Biochemist: Let's work through a designed minibinder against an AbrB/MazE/SpoVT family DNA-binding domain-containing protein from Archaea. Everything here about structure and binding is calculated; nothing was measured at the bench.

Target sequence: MPQLVKGGKHVYGWSKVGQTGTVAVPDEALKDYNLKPPSKVILMTASKRSGGFAITTPSLLRNSKLSVILDKMPRLAEFQLPEGEPVKMATKTYCWVKLNSNKTFNVPLETLNKYGVNAGDQLLLVRGSGLALAFIVKGSLIEEARKHVSLPTFN

Starting binder sequence: NLVEMISEKTLFEAMKTLLRLEGLGEYTNEEPDDGHSDNLIVLFFYLQDLQQEGVPFNEMSEEELTEYFKSVGAEKVLKKVMGDDYEELKKKFQ

Backbone model:
Amino acid sequence: MPQLVKGGKHVYGWSKVGQTGTVAVPDEALKDYNLKPPSKVILMTASKRSGGFAITTPSLLRNSKLSVILDKMPRLAEFQLPEGEPVKMATKTYCWVKLNSNKTFNVPLETLNKYGVNAGDQLLLVRGSGLALAFIVKGSLIEEARKHVSLPTFN
Amino acid sequence: NLVEMISEKTLFEAMKTLLRLEGLGEYTNEEPDDGHSDNLIVLFFYLQDLQQEGVPFNEMSEEELTEYFKSVGAEKVLKKVMGDDYEELKKKFQ
Repeated sequence: MPQLVKGGKHVYGWSKVGQTGTVAVPDEALKDYNLKPPSKVILMTASKRSGGFAITTPSLLRNSKLSVILDKMPRLAEFQLPEGEPVKMATKTYCWVKLNSNKTFNVPLETLNKYGVNAGDQLLLVRGSGLALAFIVKGSLIEEARKHVSLPTFN
Repeated sequence: NLVEMISEKTLFEAMKTLLRLEGLGEYTNEEPDDGHSDNLIVLFFYLQDLQQEGVPFNEMSEEELTEYFKSVGAEKVLKKVMGDDYEELKKKFQ
């Protein structure tokens, strides 16, 4: 069941980055963002404060202020760039990847590095809004989450 | 692609000047909470459209950018781009 958190934020738990750049998405997040593997997702740089990235879809972006991303980067929007190839626009890095039927996606390690993410890193999965699922690596929320040893880790 | 990097830096500087005029200069220095980072992205592309339509941001000094945004109305532009978030952000940085 989805869980509402005061202030609109919800922490799903941790996802450990595999040695080849594989990242898991938990069922609760798939449901909240209407992600139906197998499918395709767009990655974009998260904030400087949090590091990491967020995943979204053209459908989610279309219904938001960020629909302009689709208009400005049509080849990204249509998944016509090579999978995992980074594109930089307005100081943020974007790419797209397949969301596999086993509920994971794979990002080339060199592309993950552009988000400040390395193989073996623990990413905190956060719903800050209904638009994009965040996978963050630092900041005050990470420090708080480490105090909660019961948070699940997804592989 | 040095030309694209220089153009983006110019638009970012124009954006900072515009926000500073409305007391929101710290907004660009402290990444906003989740829902508010969207406004910076939209604002950047709005300014990019203006540049493509002929506004010579790349040739303007900080003083000229200030005069430009005063002439078109900085508050009006930010309200158009940010909608209801404009008032929320103004409260945060007052």

Biochemist: Take two swaps in the binder's helix 2, Glu30→Leu and Asp33→Glu. Does binding rise?

Structural biologist: No, it is predicted to fall. In the starting design, Glu30 only grazes the target's Arg49, and Asp33 has no steady partner. The variant yields no pose I would trust, so its new contacts can't be read. Leucine does remove a negative charge near an arginine, which may contribute, but the two swaps can't be separated. The starting design remains the working design.

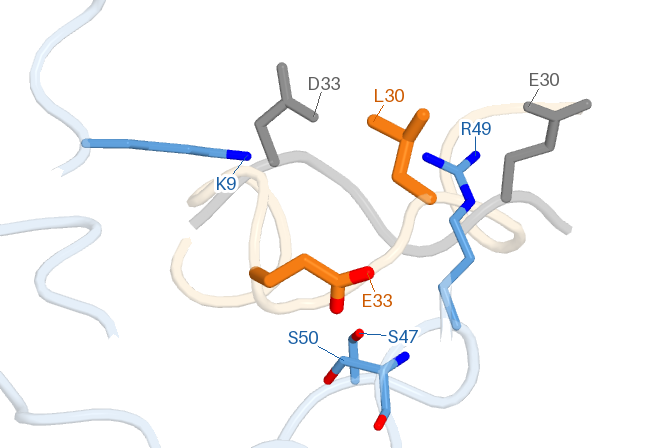
Close-up of Asp33→Glu and Glu30→Leu near the target's Lys9, Ser47, Arg49 and Ser50, with the old side chains gray, the new ones orange and the target's residues blue; the variant is laid onto the earlier pose. Dashes in these pictures mark polar contacts in a single prediction; the discussion ignores those that don't recur across predictions.

Biochemist: Next, Asn39→Glu and Ile41→Gln in helix 3, with Val81→Asp in helix 5. Would they damage the interface?

Structural biologist: Yes, binding likely suffers. Asn39 hydrogen-bonds to the target's Lys65, Ile41 packs against its Leu66, Ile69 and Lys92, and Val81 touches nothing steadily. The variant's own pose is unreliable. Glutamine is more polar than isoleucine, so it probably suits that greasy patch less well. An acid facing Lys65 sounds favorable, so the contacts don't explain any harm from Glu39. All three swaps are dropped.

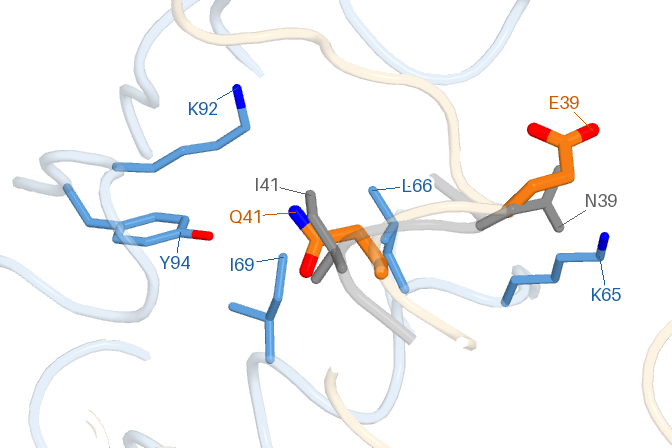
Close-up of Ile41→Gln and Asn39→Glu, laid onto the earlier pose, with the target's Lys65, Leu66, Ile69, Lys92 and Tyr94.

Biochemist: Now Glu8→Gln in helix 1, plus Glu30→Ser and Glu31→Tyr in helix 2. Should I expect binding to stay intact, or change?

Structural biologist: Change, for the worse, by the prediction. In the working design, the Glu8 side chain hydrogen-bonds to the backbone of the target's Ala90, Glu30 brushes Arg49, and Glu31 packs on Ser47. What replaces those contacts is unclear, because the modelled complex is too uncertain. Together the swaps strip three negative charges from a binder facing several lysines and an arginine, a plausible reason for the drop. None is kept.

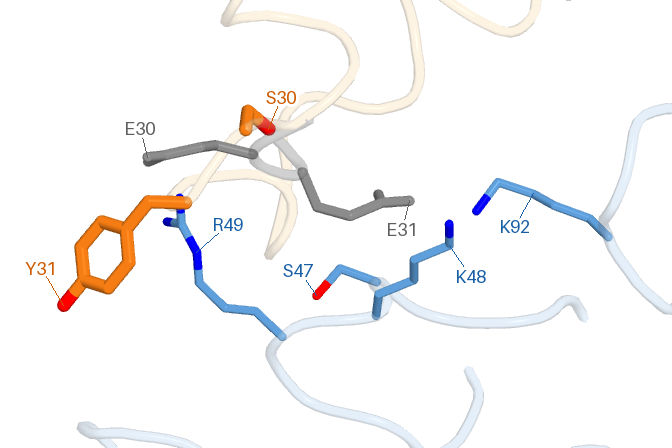
Close-up of Glu31→Tyr and Glu30→Ser, laid onto the earlier pose, with the target's Ser47, Lys48, Arg49 and Lys92.

Biochemist: What about Glu8→Arg with Glu31→Arg? Does that variant bind less well than the working design?

Structural biologist: Yes, less well, according to the prediction. The same two places are involved: Glu8 at the backbone of Ala90 and Glu31 against Ser47. The new arginines can't be placed with confidence. Both swaps turn a negative charge positive on a side of the target that is already positive, so repulsion is a reasonable inference. The working design is unchanged.

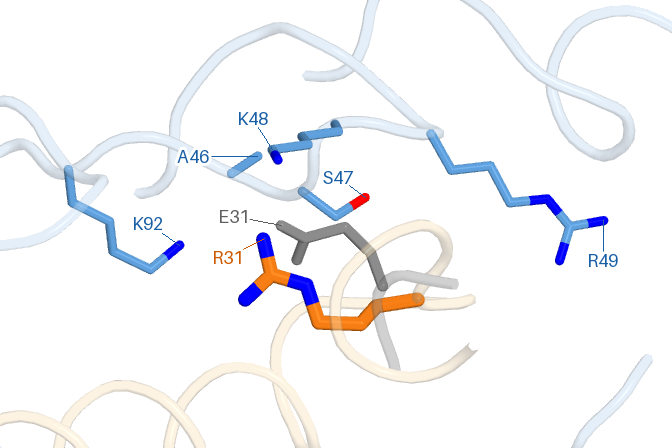
Close-up of Glu31→Arg with the target's Ala46, Ser47, Lys48, Arg49 and Lys92.

Biochemist: Three swaps in helix 3 come next: Asn39→Asp, Leu40→Gln and Phe44→Tyr. Does binding rise?

Structural biologist: Yes, it is predicted to rise. Residue 39 trades its hydrogen bond to the target's Lys65 for a salt bridge, as expected when a neutral side chain becomes an acid. Residue 44 still packs on Ala90, and residue 40 has no steady contact before or after. The pose also shifts: Glu8 now packs on Thr91, while Gln48 loses its hydrogen bond to Lys72. The gain belongs to the set, and all three swaps carry forward.

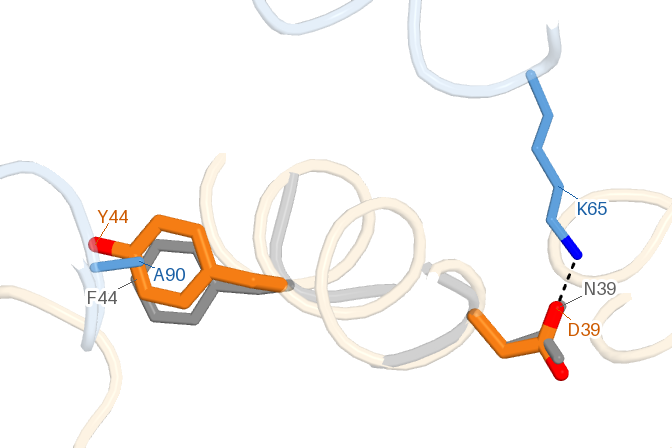
Close-up of Phe44→Tyr and Asn39→Asp with the target's Lys65 and Ala90.

Biochemist: On that new working design, try Glu8→Gln again, now with Asp85→Ser in helix 6. Is the interface damaged?

Structural biologist: Yes, and the predicted loss is large. Glu8 now forms a salt bridge with the target's Lys48 and packs on Thr91, while Asp85 forms one with Lys65. Neither replacement carries a charge, so neither can form a salt bridge, which probably matters here. The variant's actual arrangement stays unresolved. Both swaps are rejected.

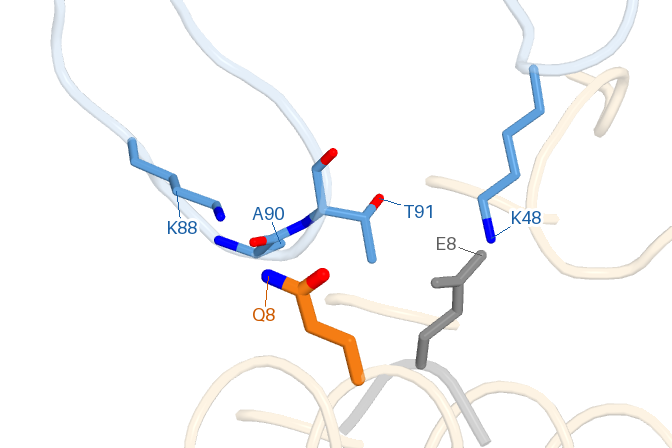
Close-up of Glu8→Gln, laid onto the earlier pose, with the target's Lys48, Lys88, Ala90 and Thr91.

Biochemist: Then Pro32→Gln in helix 2, with Asp38→Met, Ile41→Trp and Phe45→Asp in helix 3. Intact, or changed?

Structural biologist: Changed, much for the worse, in the prediction. Pro32 only skims the target's Arg49. Asp38 packs on Leu66, Ile41 on Leu66, Ile69 and Lys92, and Phe45 on Val68, Lys72 and Met89. No reliable view of the replacements emerges. Putting a charged aspartate where Phe45 meets Val68 and Met89 is the likeliest problem, though four swaps at once prove nothing about one. The working design stands.

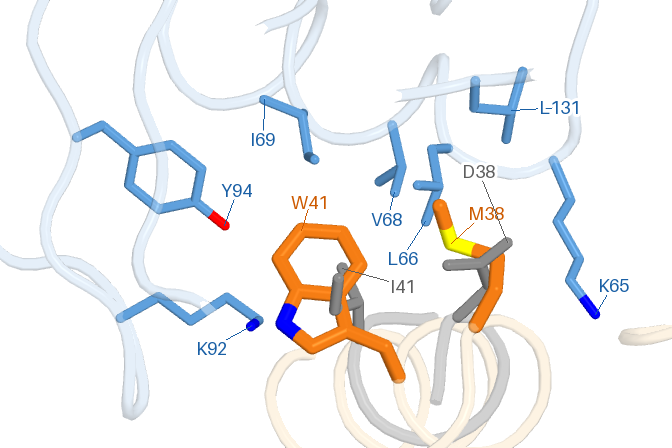
Close-up of Ile41→Trp and Asp38→Met, laid onto the earlier pose, with the target's Lys65, Leu66, Val68, Ile69, Lys92, Tyr94 and Leu131.

Biochemist: Consider Asp33→Glu and Asp34→Glu in helix 2, with Val42→Trp and Asp49→Glu in helix 3. Does this variant bind less well?

Structural biologist: Yes, far less well, as modelled. Asp33 and Asp34 have only light contacts around the target's Ser47, Arg49 and Ser50, Val42 packs on Lys65, and Asp49 forms a salt bridge with Lys72. Three of the swaps keep their charge, so lost charge can't be the answer. Tryptophan's bulk at position 42 is one possible cause, but the model gives no settled pose to test that. Nothing is carried over.

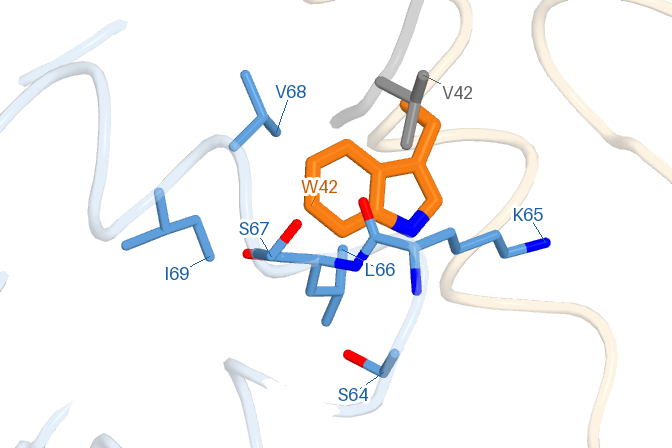
Close-up of Val42→Trp, laid onto the earlier pose, with the target's Ser64, Lys65, Leu66, Ser67, Val68 and Ile69.

Biochemist: Now Asp34→Lys in helix 2, with Asp38→Arg and Asp39→Tyr in helix 3. Does binding rise?

Structural biologist: No, it is expected to fall sharply. Asp34 lies lightly against the target's Ser47, Arg49 and Ser50, Asp38 packs on Leu66, and Asp39 holds the salt bridge with Lys65. The variant's contacts remain unknown for want of a firm pose. Two acids become positive and a third becomes neutral, a poor match for a target side rich in lysine and arginine. The three aspartates stay.

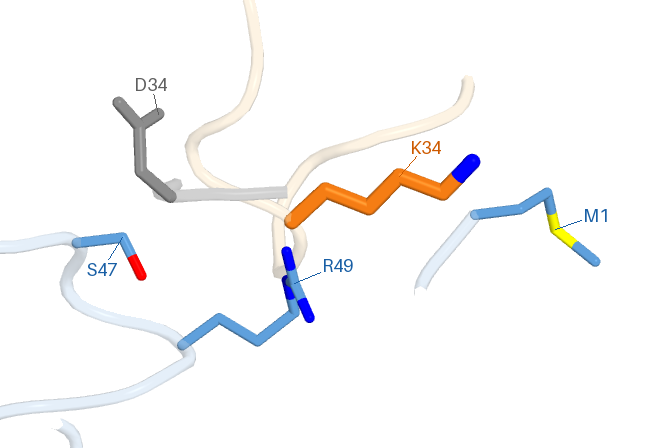
Close-up of Asp34→Lys, laid onto the earlier pose, with the target's Met1, Ser47 and Arg49.

Biochemist: A smaller pair: Glu31→Thr in helix 2 and Ile41→Met in helix 3. Would they damage the interface?

Structural biologist: Yes, binding likely suffers. Glu31 now makes only a faint contact with the target's Arg49, while Ile41 still packs on Leu66, Ile69 and Lys92. Methionine is also nonpolar, so polarity doesn't account for the result at position 41. Threonine gives up a negative charge, but the contact it had was weak. With no solid pose for the variant, the cause stays open, and both old residues remain.

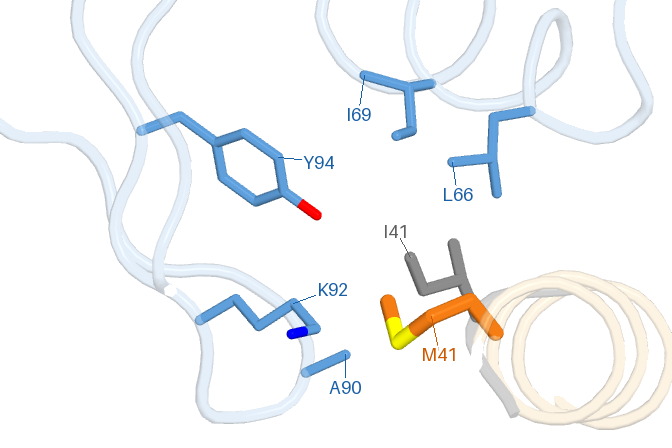
Close-up of Ile41→Met with the target's Leu66, Ile69, Ala90, Lys92 and Tyr94.

Biochemist: Glu8→Asp in helix 1 and Phe45→Met in helix 3. Should binding hold, or change?

Structural biologist: Change, for much the worse, on the computed ranking. Glu8 has its salt bridge with the target's Lys48 and its packing on Thr91; Phe45 packs on Val68, Lys72 and Met89. Aspartate keeps the charge but is shorter, and methionine is nonpolar but has no aromatic ring. Either difference could hurt. The variant's pose is too doubtful to say which, so the working design keeps Glu8 and Phe45.

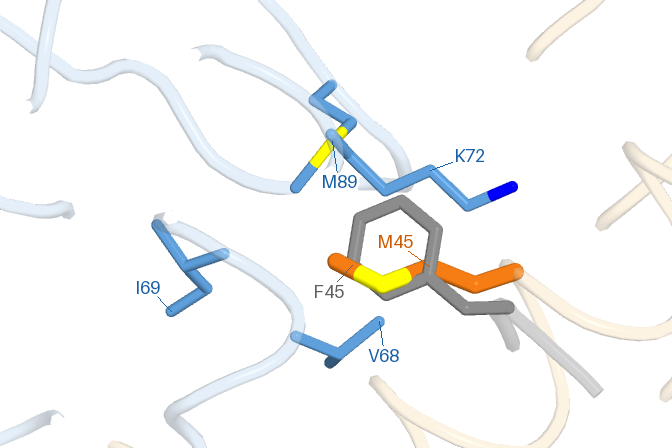
Close-up of Phe45→Met with the target's Val68, Ile69, Lys72 and Met89.

Biochemist: Two aromatics next: Asp33→Phe in helix 2 and Asp49→Tyr in helix 3. Does the variant bind less well than the working design?

Structural biologist: Yes, far less well by prediction. Asp33 only grazes the target's Arg49, but Asp49 has a salt bridge with Lys72. Tyrosine is not an acid of that kind and would be expected to lose that pairing, though the variant can't be positioned well enough to confirm it. Both aspartates are retained.

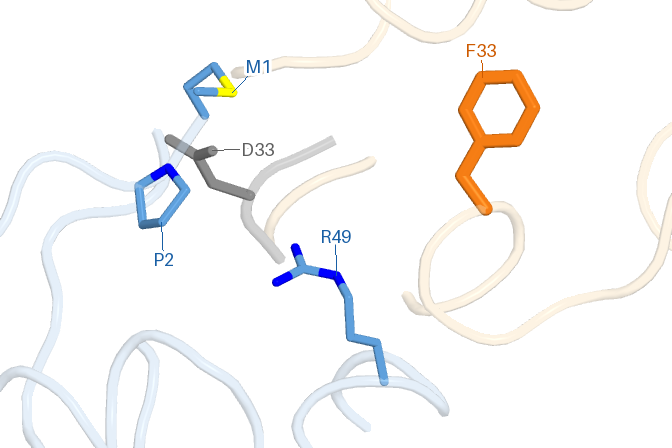
Close-up of Asp33→Phe, laid onto the earlier pose, with the target's Met1, Pro2 and Arg49.

Biochemist: Four swaps: Val3→Leu in a loop, Leu19→Phe in helix 1, and Asp38→Glu and Tyr44→Phe in helix 3. Does binding rise?

Structural biologist: Yes, it is predicted to rise. Residue 38 keeps its packing on the target's Leu66 and adds a hydrogen bond to Ser129, perhaps helped by glutamate's extra length. Residue 44 keeps Ala90 and adds packing on Met89. Asp34 also gains contact with Gly128. Residues 3 and 19 have no steady target contact either way. The credit is shared, and all four swaps join the working design.

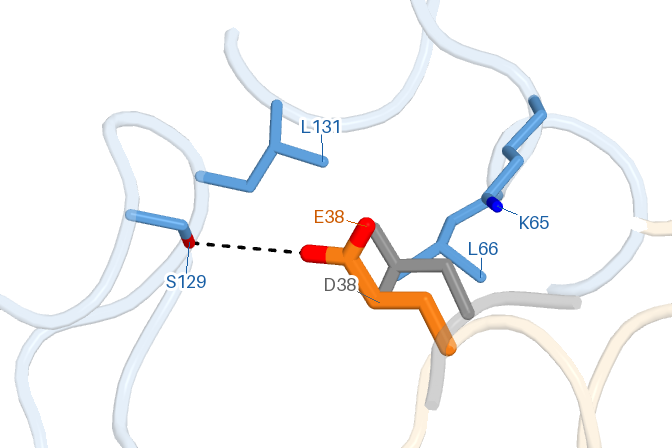
Close-up of Asp38→Glu with the target's Lys65, Leu66, Ser129 and Leu131.

Biochemist: Ser37→Pro in helix 3 and Phe57→Leu in a loop. Do they harm the interface?

Structural biologist: No, they likely benefit binding. Ser37 merely skims the target's Lys92, whereas Pro37 packs on Ala46, Ser47 and Lys92. Proline's larger nonpolar surface may explain that added packing. There is a cost: a backbone-to-backbone hydrogen bond between the binder's Gly35 and the target's Ser47 disappears. Residue 57 never touches the target steadily, so its share is unknown. Both swaps are kept.

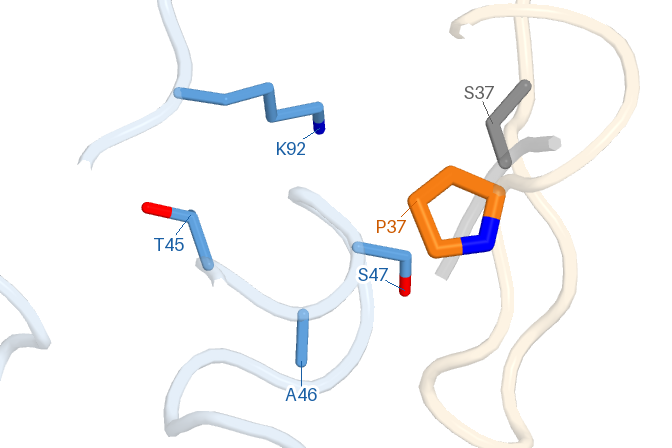
Close-up of Ser37→Pro with the target's Thr45, Ala46, Ser47 and Lys92.

Biochemist: Pro32→Leu in helix 2 and Phe93→Tyr in helix 6. Does binding stay intact, or change?

Structural biologist: Change, for the better, and by a large predicted margin. Oddly, residue 32 gives up a backbone hydrogen bond to the target's Ser47, and residue 93 has no steady contact before or after. The pose shifts, however. Asp33 now packs on Ser47 and hydrogen-bonds to the backbone of Lys48, and Asp34 hydrogen-bonds to Ser47, while Phe45 loses Met89. The new aspartate contacts may account for the gain, but how the swaps produce them isn't clear. Both go forward.

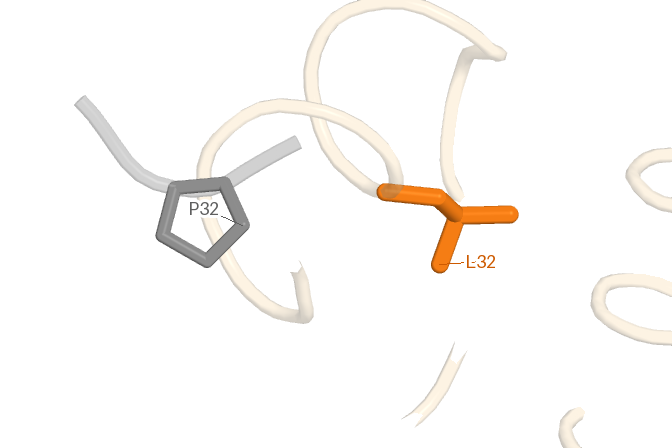
Close-up of Pro32→Leu, with the old binder laid onto the new pose and no target residue close enough to be drawn.

Biochemist: From there, Glu30→Leu in helix 2, with Pro37→Trp, Glu38→Ile and Phe45→Tyr in helix 3. Does this bind less well?

Structural biologist: Yes, far less well, as predicted. This time the variant's contacts can be read. Leu30 loses the salt bridge with the target's Arg49, as an uncharged side chain must. Trp37 swaps light touches on Ala46 and Lys92 for packing on Met44. Ile38 keeps Leu66 and adds Lys65, but loses the hydrogen bond to Ser129. Tyr45 keeps Val68 and Lys72, trading Met73 for Met89. As the pose shifts, Asp34 lets go of Ser47 and Gln40 loses its hydrogen bond to Thr91. All four swaps are discarded.

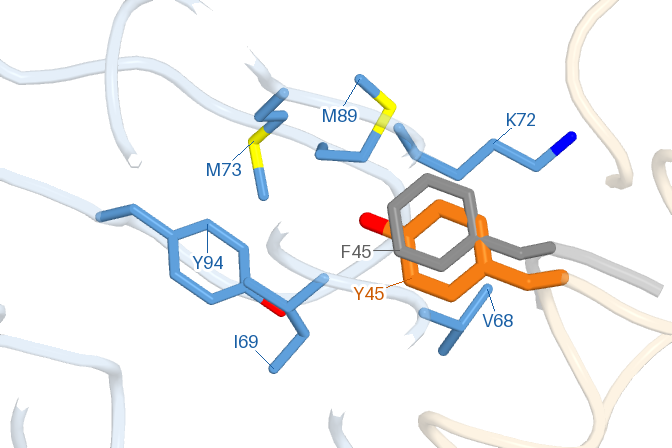
Close-up of Phe45→Tyr with the target's Val68, Ile69, Lys72, Met73, Met89 and Tyr94.

Biochemist: Revisit Glu8→Asp with Phe45→Met, now on the improved working design. Does binding rise?

Structural biologist: No, it is again predicted to fall far. Asp8 still packs on the target's Thr91 but loses the salt bridge with Lys48, possibly because its side chain is shorter. Met45 still packs on Val68 and Lys72, with Met89 in place of Met73. The lost salt bridge is the clearest change, though the pair was never split. Glu8 and Phe45 stay.

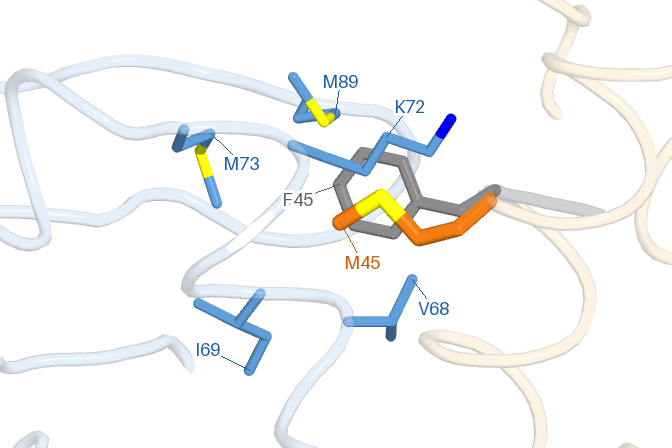
Close-up of Phe45→Met with the target's Val68, Ile69, Lys72, Met73 and Met89.

Biochemist: Which design is best overall?

Structural biologist: The one completed by Pro32→Leu and Phe93→Tyr. It is predicted to bind far better than the start, through an interface modelled with confidence.

Final binder sequence: NLLEMISEKTLFEAMKTLFRLEGLGEYTNEELDDGHPEDQIVLFFYLQDLQQEGVPLNEMSEEELTEYFKSVGAEKVLKKVMGDDYEELKKKYQ

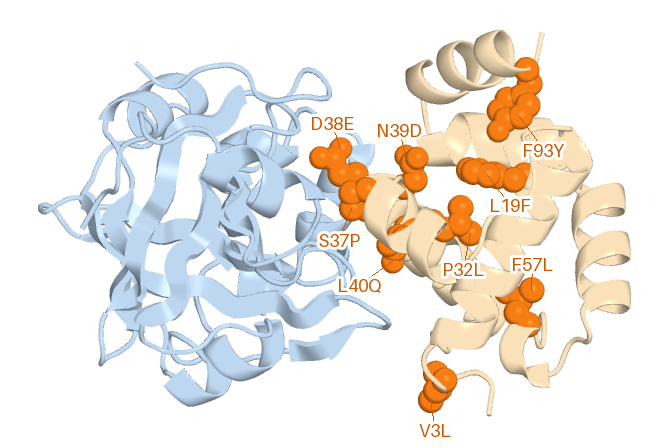
The whole final complex, with the target pale blue, the binder pale orange and the side chains that differ from the start shown as orange spheres.

Biochemist: So what does this target want from a binder?

Structural biologist: The predictions favor acids set against its positive residues. In the final model, Glu8 pairs with the target's Lys48, Glu30 and Asp34 with Arg49, Asp39 and Asp85 with Lys65, and Asp49 with Lys72. Asp33 and Glu38 add hydrogen bonds. Every set that neutralized or reversed one of these acids fell. Length seems to matter too: aspartate at 39 and glutamate at 38 came in with gains, while glutamate at 39 and aspartate at 8 came with losses.

Between the charges, the target wants nonpolar side chains. Ile41 covers Leu66, Ile69 and Lys92, and glutamine, tryptophan and methionine there all came with losses. Phe45 sits on Val68, Lys72 and Met73, where aspartate, methionine and tyrosine fared no better. Val42 packs on Lys65, and its one trial, to tryptophan, went badly in company. Position 44 suits an aromatic: tyrosine and phenylalanine each arrived with a gain. At 37, proline came with a gain and tryptophan with a loss.

So avoid adding positive charge on this face, removing its acids, or replacing Ile41 or Phe45. Most swaps were tried in groups, so these are leanings for single positions, not proof.